# Nanobody variants against a Thauera HdeA/HdeB family protein

The target was an HdeA/HdeB family protein from Thauera.

Target sequence: MKIRPFVCSLALCLGLSAPNAGAEPAQGDEMERARCSGIIDLFVAADPALEKDEQALAAAQDRAYVFLMWAHGYLSGRDGIDFARRPLNQDGITALVGEIYAVCRNDEARLFLDAVKEIR

Starting nanobody: DVQLVESGGGLVQAGGSLRLSCAASGFDLSKSNVYWGRQAPGKGREWVSDIFRLVGIAYYASSVKGRFTISRDNAKNTLYLQMNNLKPEDTALYYCVKVSYSPGVKSEVWGQGTQVTVSS

Here is the predicted structure of the unmutated complex.
């Protein structure tokens, strides 16, 4: 049996265990200032097939998790909480990554917070 | 020795089609993050399309969606861009970019590009 990092879900691989809860989490102004270009770079850095340094990978996954959980919470607040539509499992997190990538890739200079508003 | 070589450009009338190739060497294309970009004369560089490795889905710039199709031939280690219904505004140097990360450093390898000129 093989557990792929992606199947382990980005939420789990992004450090839900917060092993260093005080270690450099995303700060409030980082969220307000984050551009789509930075989010795309972060998603690439969080790919275990591309990053072999375990510490760098874990750090990138921890940071990506903050943005993903915020986006999930925002969309749930906007659309109503519906975990059947937006599950917090591997498939749901993968779908959310893809939705963010779709809106961000076309305008990399825009703020992440503005881009998430366009997700349907 | 990582290298990207683009081909298939040329002069074509508006409404025509071209198929671009990006031959990769020195790395496995299927396990990499490589995208098609373009640069029109006197303009900035523009992302056109990729197959986002983390999600495994093809993505397109809004300006080309529905007209361009990206594909990959793993046996030839080659990325393709099928361009249909070409418009004068598609005139540009088309290139591939490989994005990779080393510890704390994002790096990019660029192909030389292939010129596409669409006459009205």
């Amino acid at each position: 049996m093989k557990i792929r990092p992606f199947v382990c879900s980005l939420a789990l691989c992004l450090g839900l265990s917060a092993p260093n809860a005080g270690a450099e989490p995303a700060q409030g102004d980082e969220m307000e200032r984050a551009r789509c270009s930075g989010i795309i770079d972060l998603f690439v850095a969080a790919d275990p097939a591309l990053e072999k340094d375990e510490q760098a990978l874990a750090a990138a996954q921890d940071r990506a998790y903050v943005f993903l959980m915020w986006a999930h919470g925002y969309l749930s607040g906007r659309d109503g909480i519906d975990f059947a539509r937006r599950p917090l499992n591997q498939d749901g997190i993968t779908a959310l990554v893809g939705e963010i990538y779709a809106v961000c890739r076309n305008d990399e200079a825009r703020l992440f917070l503005d881009a998430v508003k366009e997700i349907r | 020795d990582v290298q990207l070589v683009e081909s298939g450009g040329g002069l074509v009338q508006a409404g025509g089609s071209l198929r671009l190739s990006c031959a990769a060497s020195g790395f496995d294309l299927s396990k990499s993050n490589v995208y098609w970009g373009r640069q029109a004369p006197g303009k900035g560089r523009e992302w056109v399309s990729d197959i986002f490795r983390l999600v495994g889905i093809a993505y397109y710039a809004s300006s080309v969606k529905g007209r361009f199709t990206i594909s990959r031939d793993n046996a030839k280690n080659t990325l393709y861009l099928q361009m249909n219904n070409l418009k004068p505004e598609d005139t540009a140097l088309y290139y591939c970019v490989k994005v990779s990360y080393s510890p704390g450093v994002k790096s990019e390898v660029w192909g030389q590009g292939t010129q596409v000129t669409v006459s009205s």

Every structure and binding effect described here was predicted computationally, not measured.

## 1. R53→G

R53→G in CDR2 was predicted to be severely damaging. The arginine had formed a salt bridge with target D47 and rested against A49 and L50. Glycine offers neither charge nor reach, which probably explains why no reliable complex was modelled.

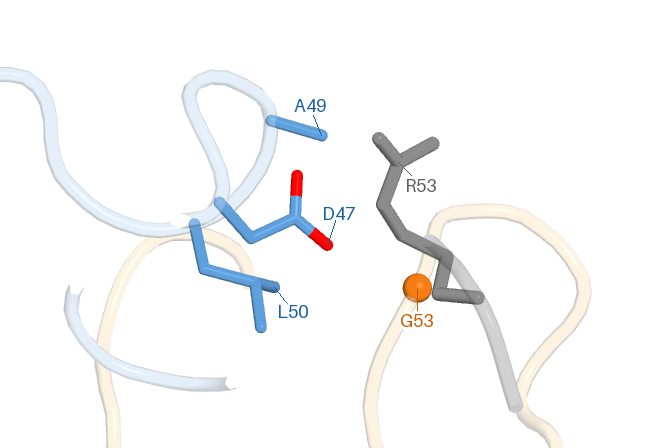
R53→G near target D47, A49 and L50, with the old side chain gray, the new residue orange and the target blue. Here and below, any dashes link polar atoms that lie close in one sampled model; the text counts only contacts that most of the models share.

## 2. R53→M/Y59→W/Y101→I

The prediction for R53→M/Y59→W/Y101→I was also highly damaging, and the binding orientation became uncertain. Methionine cannot pair with the charge of target D47, tryptophan lacks the hydroxyl that bonded to the target's G98 backbone, and isoleucine replaced a CDR3 ring lying against target D41, V44 and A45. Any of these could have been responsible.

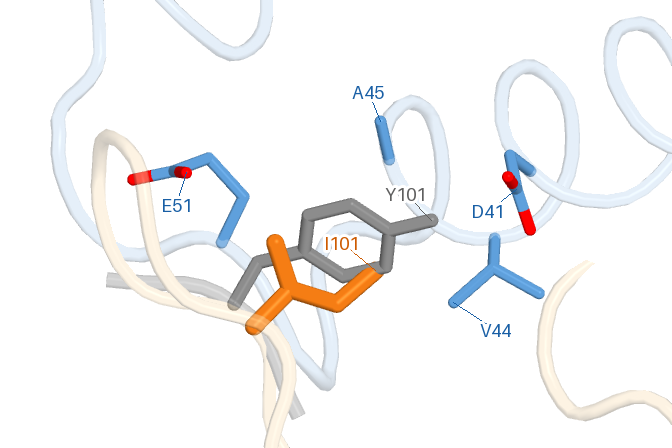
Binder Y101→I beside target D41, V44, A45 and E51.

## 3. N33→M/F52→Y/R53→Y

Together, N33→M/F52→Y/R53→Y were predicted to be strongly damaging, leaving no dependable pose. Binder N33, in CDR1, had only grazed the target, whereas F52 sat against target F43, V44 and Y101. An added hydroxyl might suit that hydrophobic patch poorly, but losing R53 may have been enough by itself.

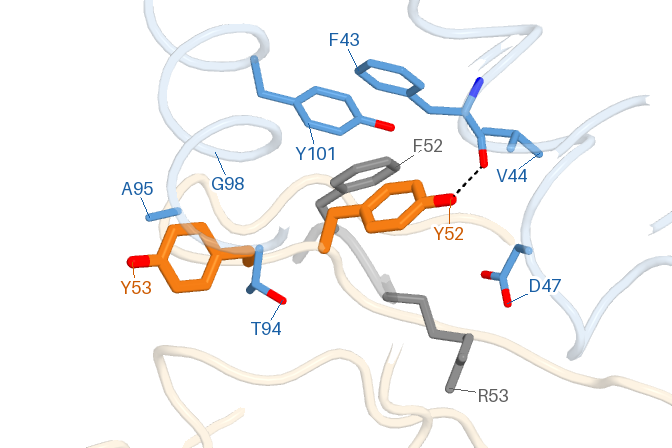
F52→Y and R53→Y among target residues including F43, V44, D47 and Y101.

## 4. V55→T

V55→T was predicted to be advantageous and became the best design so far. This CDR2 valine had touched T94, V97 and G98 on a target helix. Threonine kept only T94, and binder Y59 lost its hydrogen bond to target G98. A similarly sized but more polar residue may suit this spot, though the contacts did not explain the gain.

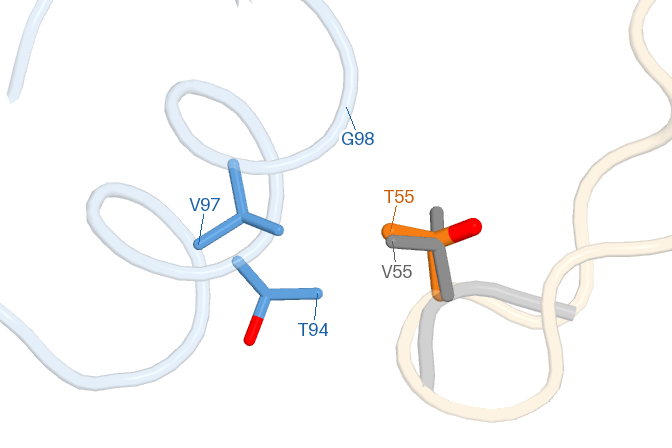
V55→T beside target T94, V97 and G98.

## 5. L54→I

L54→I in CDR2 was predicted to be tolerated, with essentially no change, and was not kept. Isoleucine reached target F43 as well as D47, but binder F52 slipped off target F43 and V44, and binder Y59 off G98. The branched side chain seemed merely to redistribute the packing.

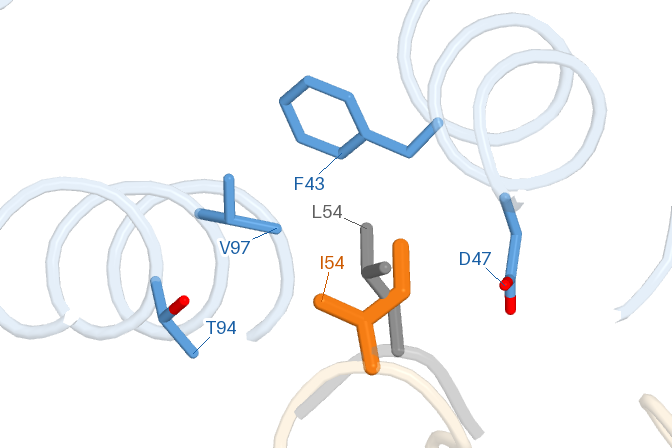
L54→I with target F43, D47, T94 and V97.

## 6. Y59→F

Y59→F in CDR2 came out as severely damaging in the prediction. The tyrosine had lain against target G98, Y101 and A102, and without its hydroxyl the nanobody could not be placed reliably. That suggested a role for the polar tip, although the hydrogen bond to G98 was already absent and could not account for it.

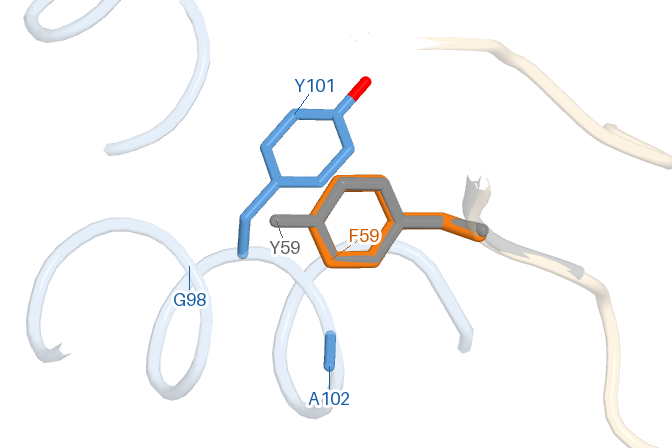
Y59→F, overlaid on the earlier design's pose, beside target G98, Y101 and A102.

## 7. N33→H

N33→H was predicted to be neutral, so the best design so far kept its asparagine. Where asparagine had brushed target V44 and L50, the larger ring settled against V44, and binder F52 picked up target V97. The extra contact brought no evident benefit.

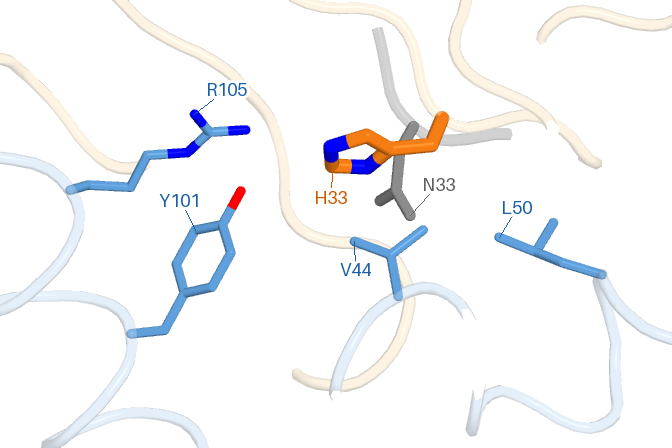
N33→H with target V44, L50, Y101 and R105.

## 8. T55→F

A strongly damaging effect was predicted for T55→F, with no trustworthy pose. Threonine had fitted against target T94, and a phenyl ring was probably too bulky so close to the helix.

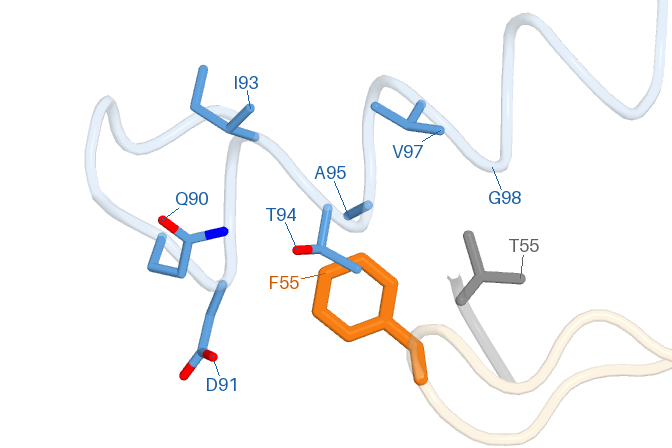
T55→F, superimposed on the earlier design's pose, near target residues including T94, V97 and G98.

## 9. K106→Y

In CDR3, K106→Y was predicted to be highly damaging. The lysine had leaned on target D41 and formed a salt bridge with it. The variant had no well-defined binding mode, plausibly because neutral tyrosine cannot replace that charge pair.

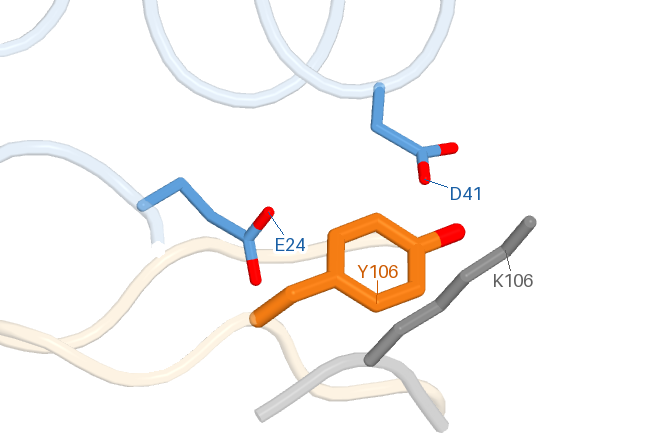
K106→Y near target E24 and D41.

## 10. N33→Y/D50→F/F52→V

N33→Y/D50→F/F52→V was predicted to be severely damaging and gave no convincing complex. Binder D50, in CDR2, had hydrogen-bonded to target Y101 and paired with R105, neither of which a phenylalanine side chain can do. Valine also shrank the hydrophobic surface at binder position 52, while tyrosine enlarged position 33. Their effects could not be separated.

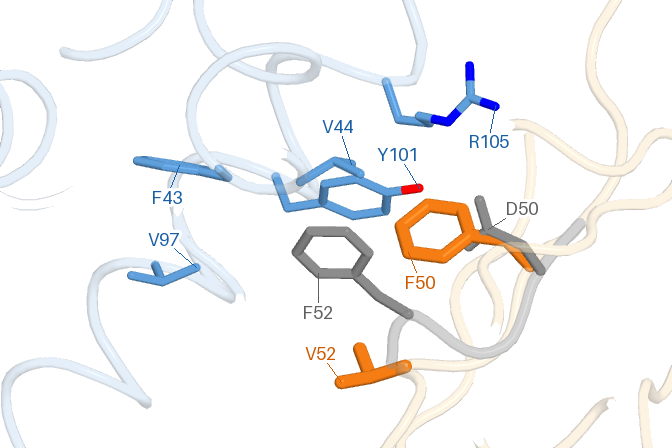
D50→F and F52→V, placed on the earlier design's pose, with target F43, V44, V97, Y101 and R105.

## 11. P103→G

P103→G in CDR3 was predicted to be advantageous and joined V55→T in the best design so far. Proline had scarcely reached target E51 and D53. Now the backbones of binder G103 and G104 both hydrogen-bonded to E51, and binder Y101 packed against it too. Binder N33 gained target V44, while F52 lost target F43 and V44, and R53 lost L50. Removing proline frees a backbone amide and loosens the chain, which probably let CDR3 adapt to the target's acidic loop.

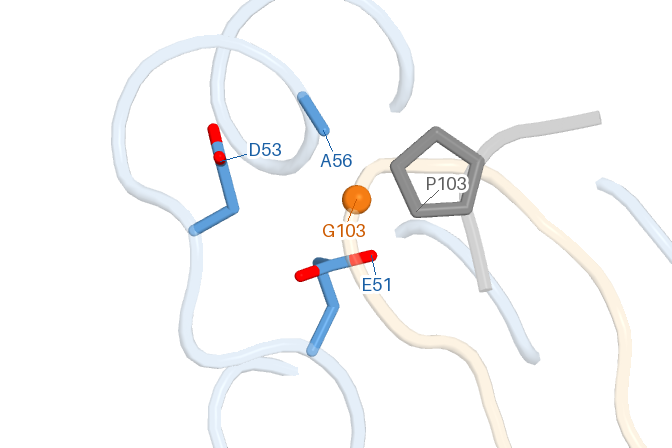
P103→G beside target E51, D53 and A56.

## 12. R53→N/T55→I/Y59→H

R53→N/T55→I/Y59→H was predicted to be damaging. Several contacts nevertheless appeared: isoleucine met target T94 and V97, histidine bonded to the target's G98 backbone, and binder F52 regained target F43 and V44. Asparagine, however, reduced the salt bridge with target D47 to a hydrogen bond. The lost charge may have outweighed the gains, though no mutation was isolated.

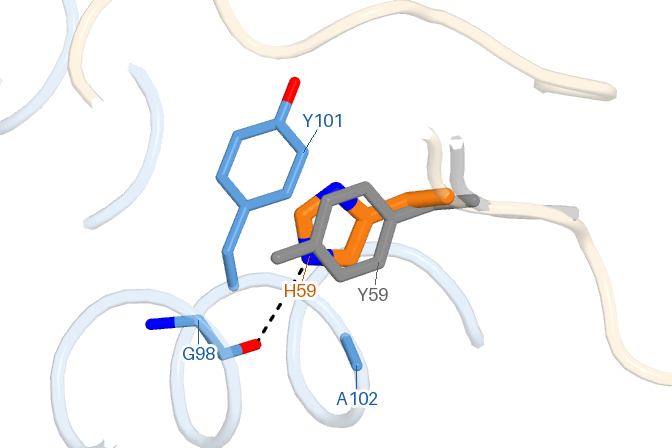
Y59→H with target G98, Y101 and A102.

## 13. N33→H/L54→P/S100→D

The combination N33→H/L54→P/S100→D was predicted to be advantageous, and all three mutations were carried forward. Histidine touched target L50 as well as V44. Proline gave up leucine's packing against target F43 and D47, and binder F52 recovered F43. Neither serine nor aspartate at CDR3 position 100 held a steady contact. Since N33→H had been neutral in an earlier background, loop shape may have contributed, but no single mutation could be credited.

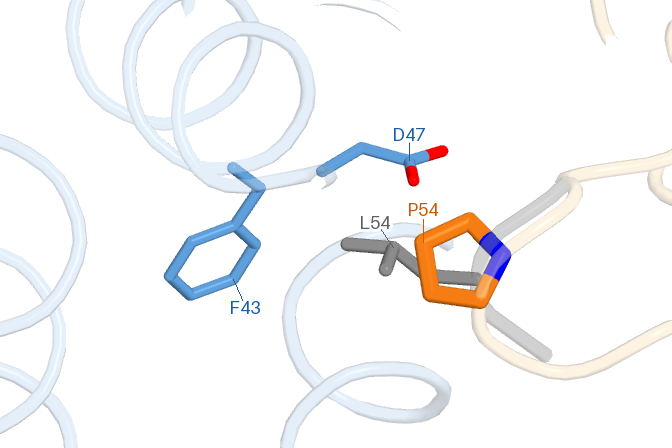
L54→P beside target F43 and D47.

## 14. D100→P

For D100→P, the predicted effect was strongly damaging, with no reliable pose. The aspartate had no persistent target contact to lose. Proline may instead have distorted the CDR3 backbone that presents the neighbouring binder Y101.

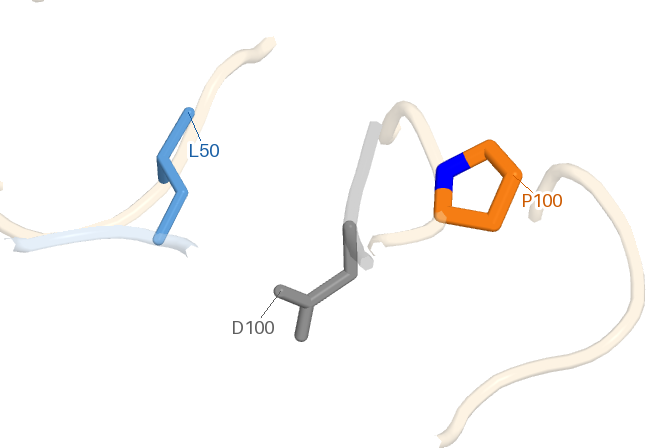
D100→P with target L50.

## 15. D100→I/Y101→H/G103→E

D100→I/Y101→H/G103→E was predicted to be highly damaging. Isoleucine made no lasting contact. Histidine still touched target V44 and A45 but lost tyrosine's hydrogen bond to the D41 backbone and its packing against E51. Glutamate retained the backbone bond to target E51 while bringing a like charge near it. The shorter ring, repulsion or an altered loop could each have contributed.

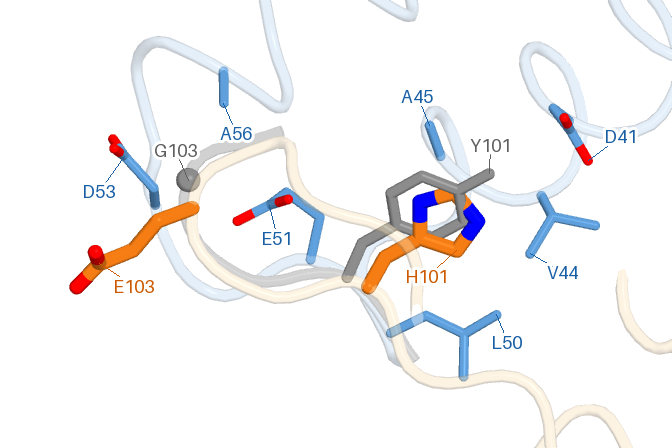
Binder Y101→H and G103→E near target residues including D41, V44, A45, E51 and D53.

## 16. R53→K/D100→E/K106→R

R53→K/D100→E/K106→R was predicted to be severely damaging, despite preserving every charge. Lysine still paired with target D47, though it lay against L50 instead of A49. Arginine kept the salt bridge to target D41, and glutamate had no stable contact. Binder F52 traded target F43 for V44. These modest shifts did not explain so large a loss.

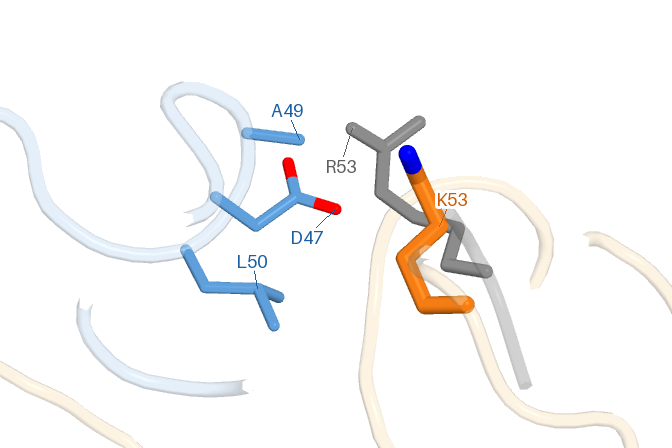
R53→K beside target D47, A49 and L50.

## The best design and what the target favors

Variant 13 ranked highest overall. It carried N33→H/L54→P/V55→T/S100→D/P103→G and was predicted to bind far better than the start, with a confidently modelled interface.

Final sequence: DVQLVESGGGLVQAGGSLRLSCAASGFDLSKSHVYWGRQAPGKGREWVSDIFRPTGIAYYASSVKGRFTISRDNAKNTLYLQMNNLKPEDTALYYCVKVDYSGGVKSEVWGQGTQVTVSS

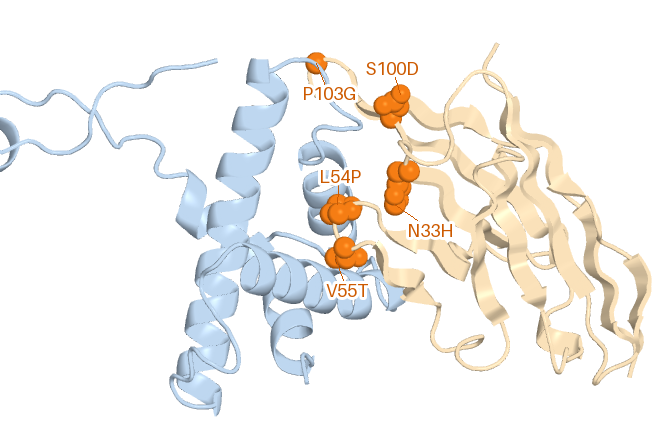
The final complex, with the target pale blue, the binder pale orange and side chains that differ from the start as orange spheres.

The predictions favored a binder with charge pairs around aromatic packing. Binder R53, K106 and D50 paired with target D47, D41 and R105, respectively. Single mutations supported the first two, whereas D50 was only changed alongside others. Binder F52 covered target F43, V97 and Y101; binder Y59, hydroxyl intact, lay against target G98, Y101 and A102; and binder Y101 engaged target D41, V44, A45 and E51. Framework W47 and S62 contacted target R105 and N106 but were never varied.

Around that core, the predictions favored a small polar threonine at binder position 55 and a glycine at 103, whose backbone could bond to target E51. Positions 33 and 54 were more permissive. They argued against bulk at 55, proline at 100, phenylalanine at 59 and loss of positive charge at 53 or 106, and against assuming that charge-preserving swaps are safe in combination.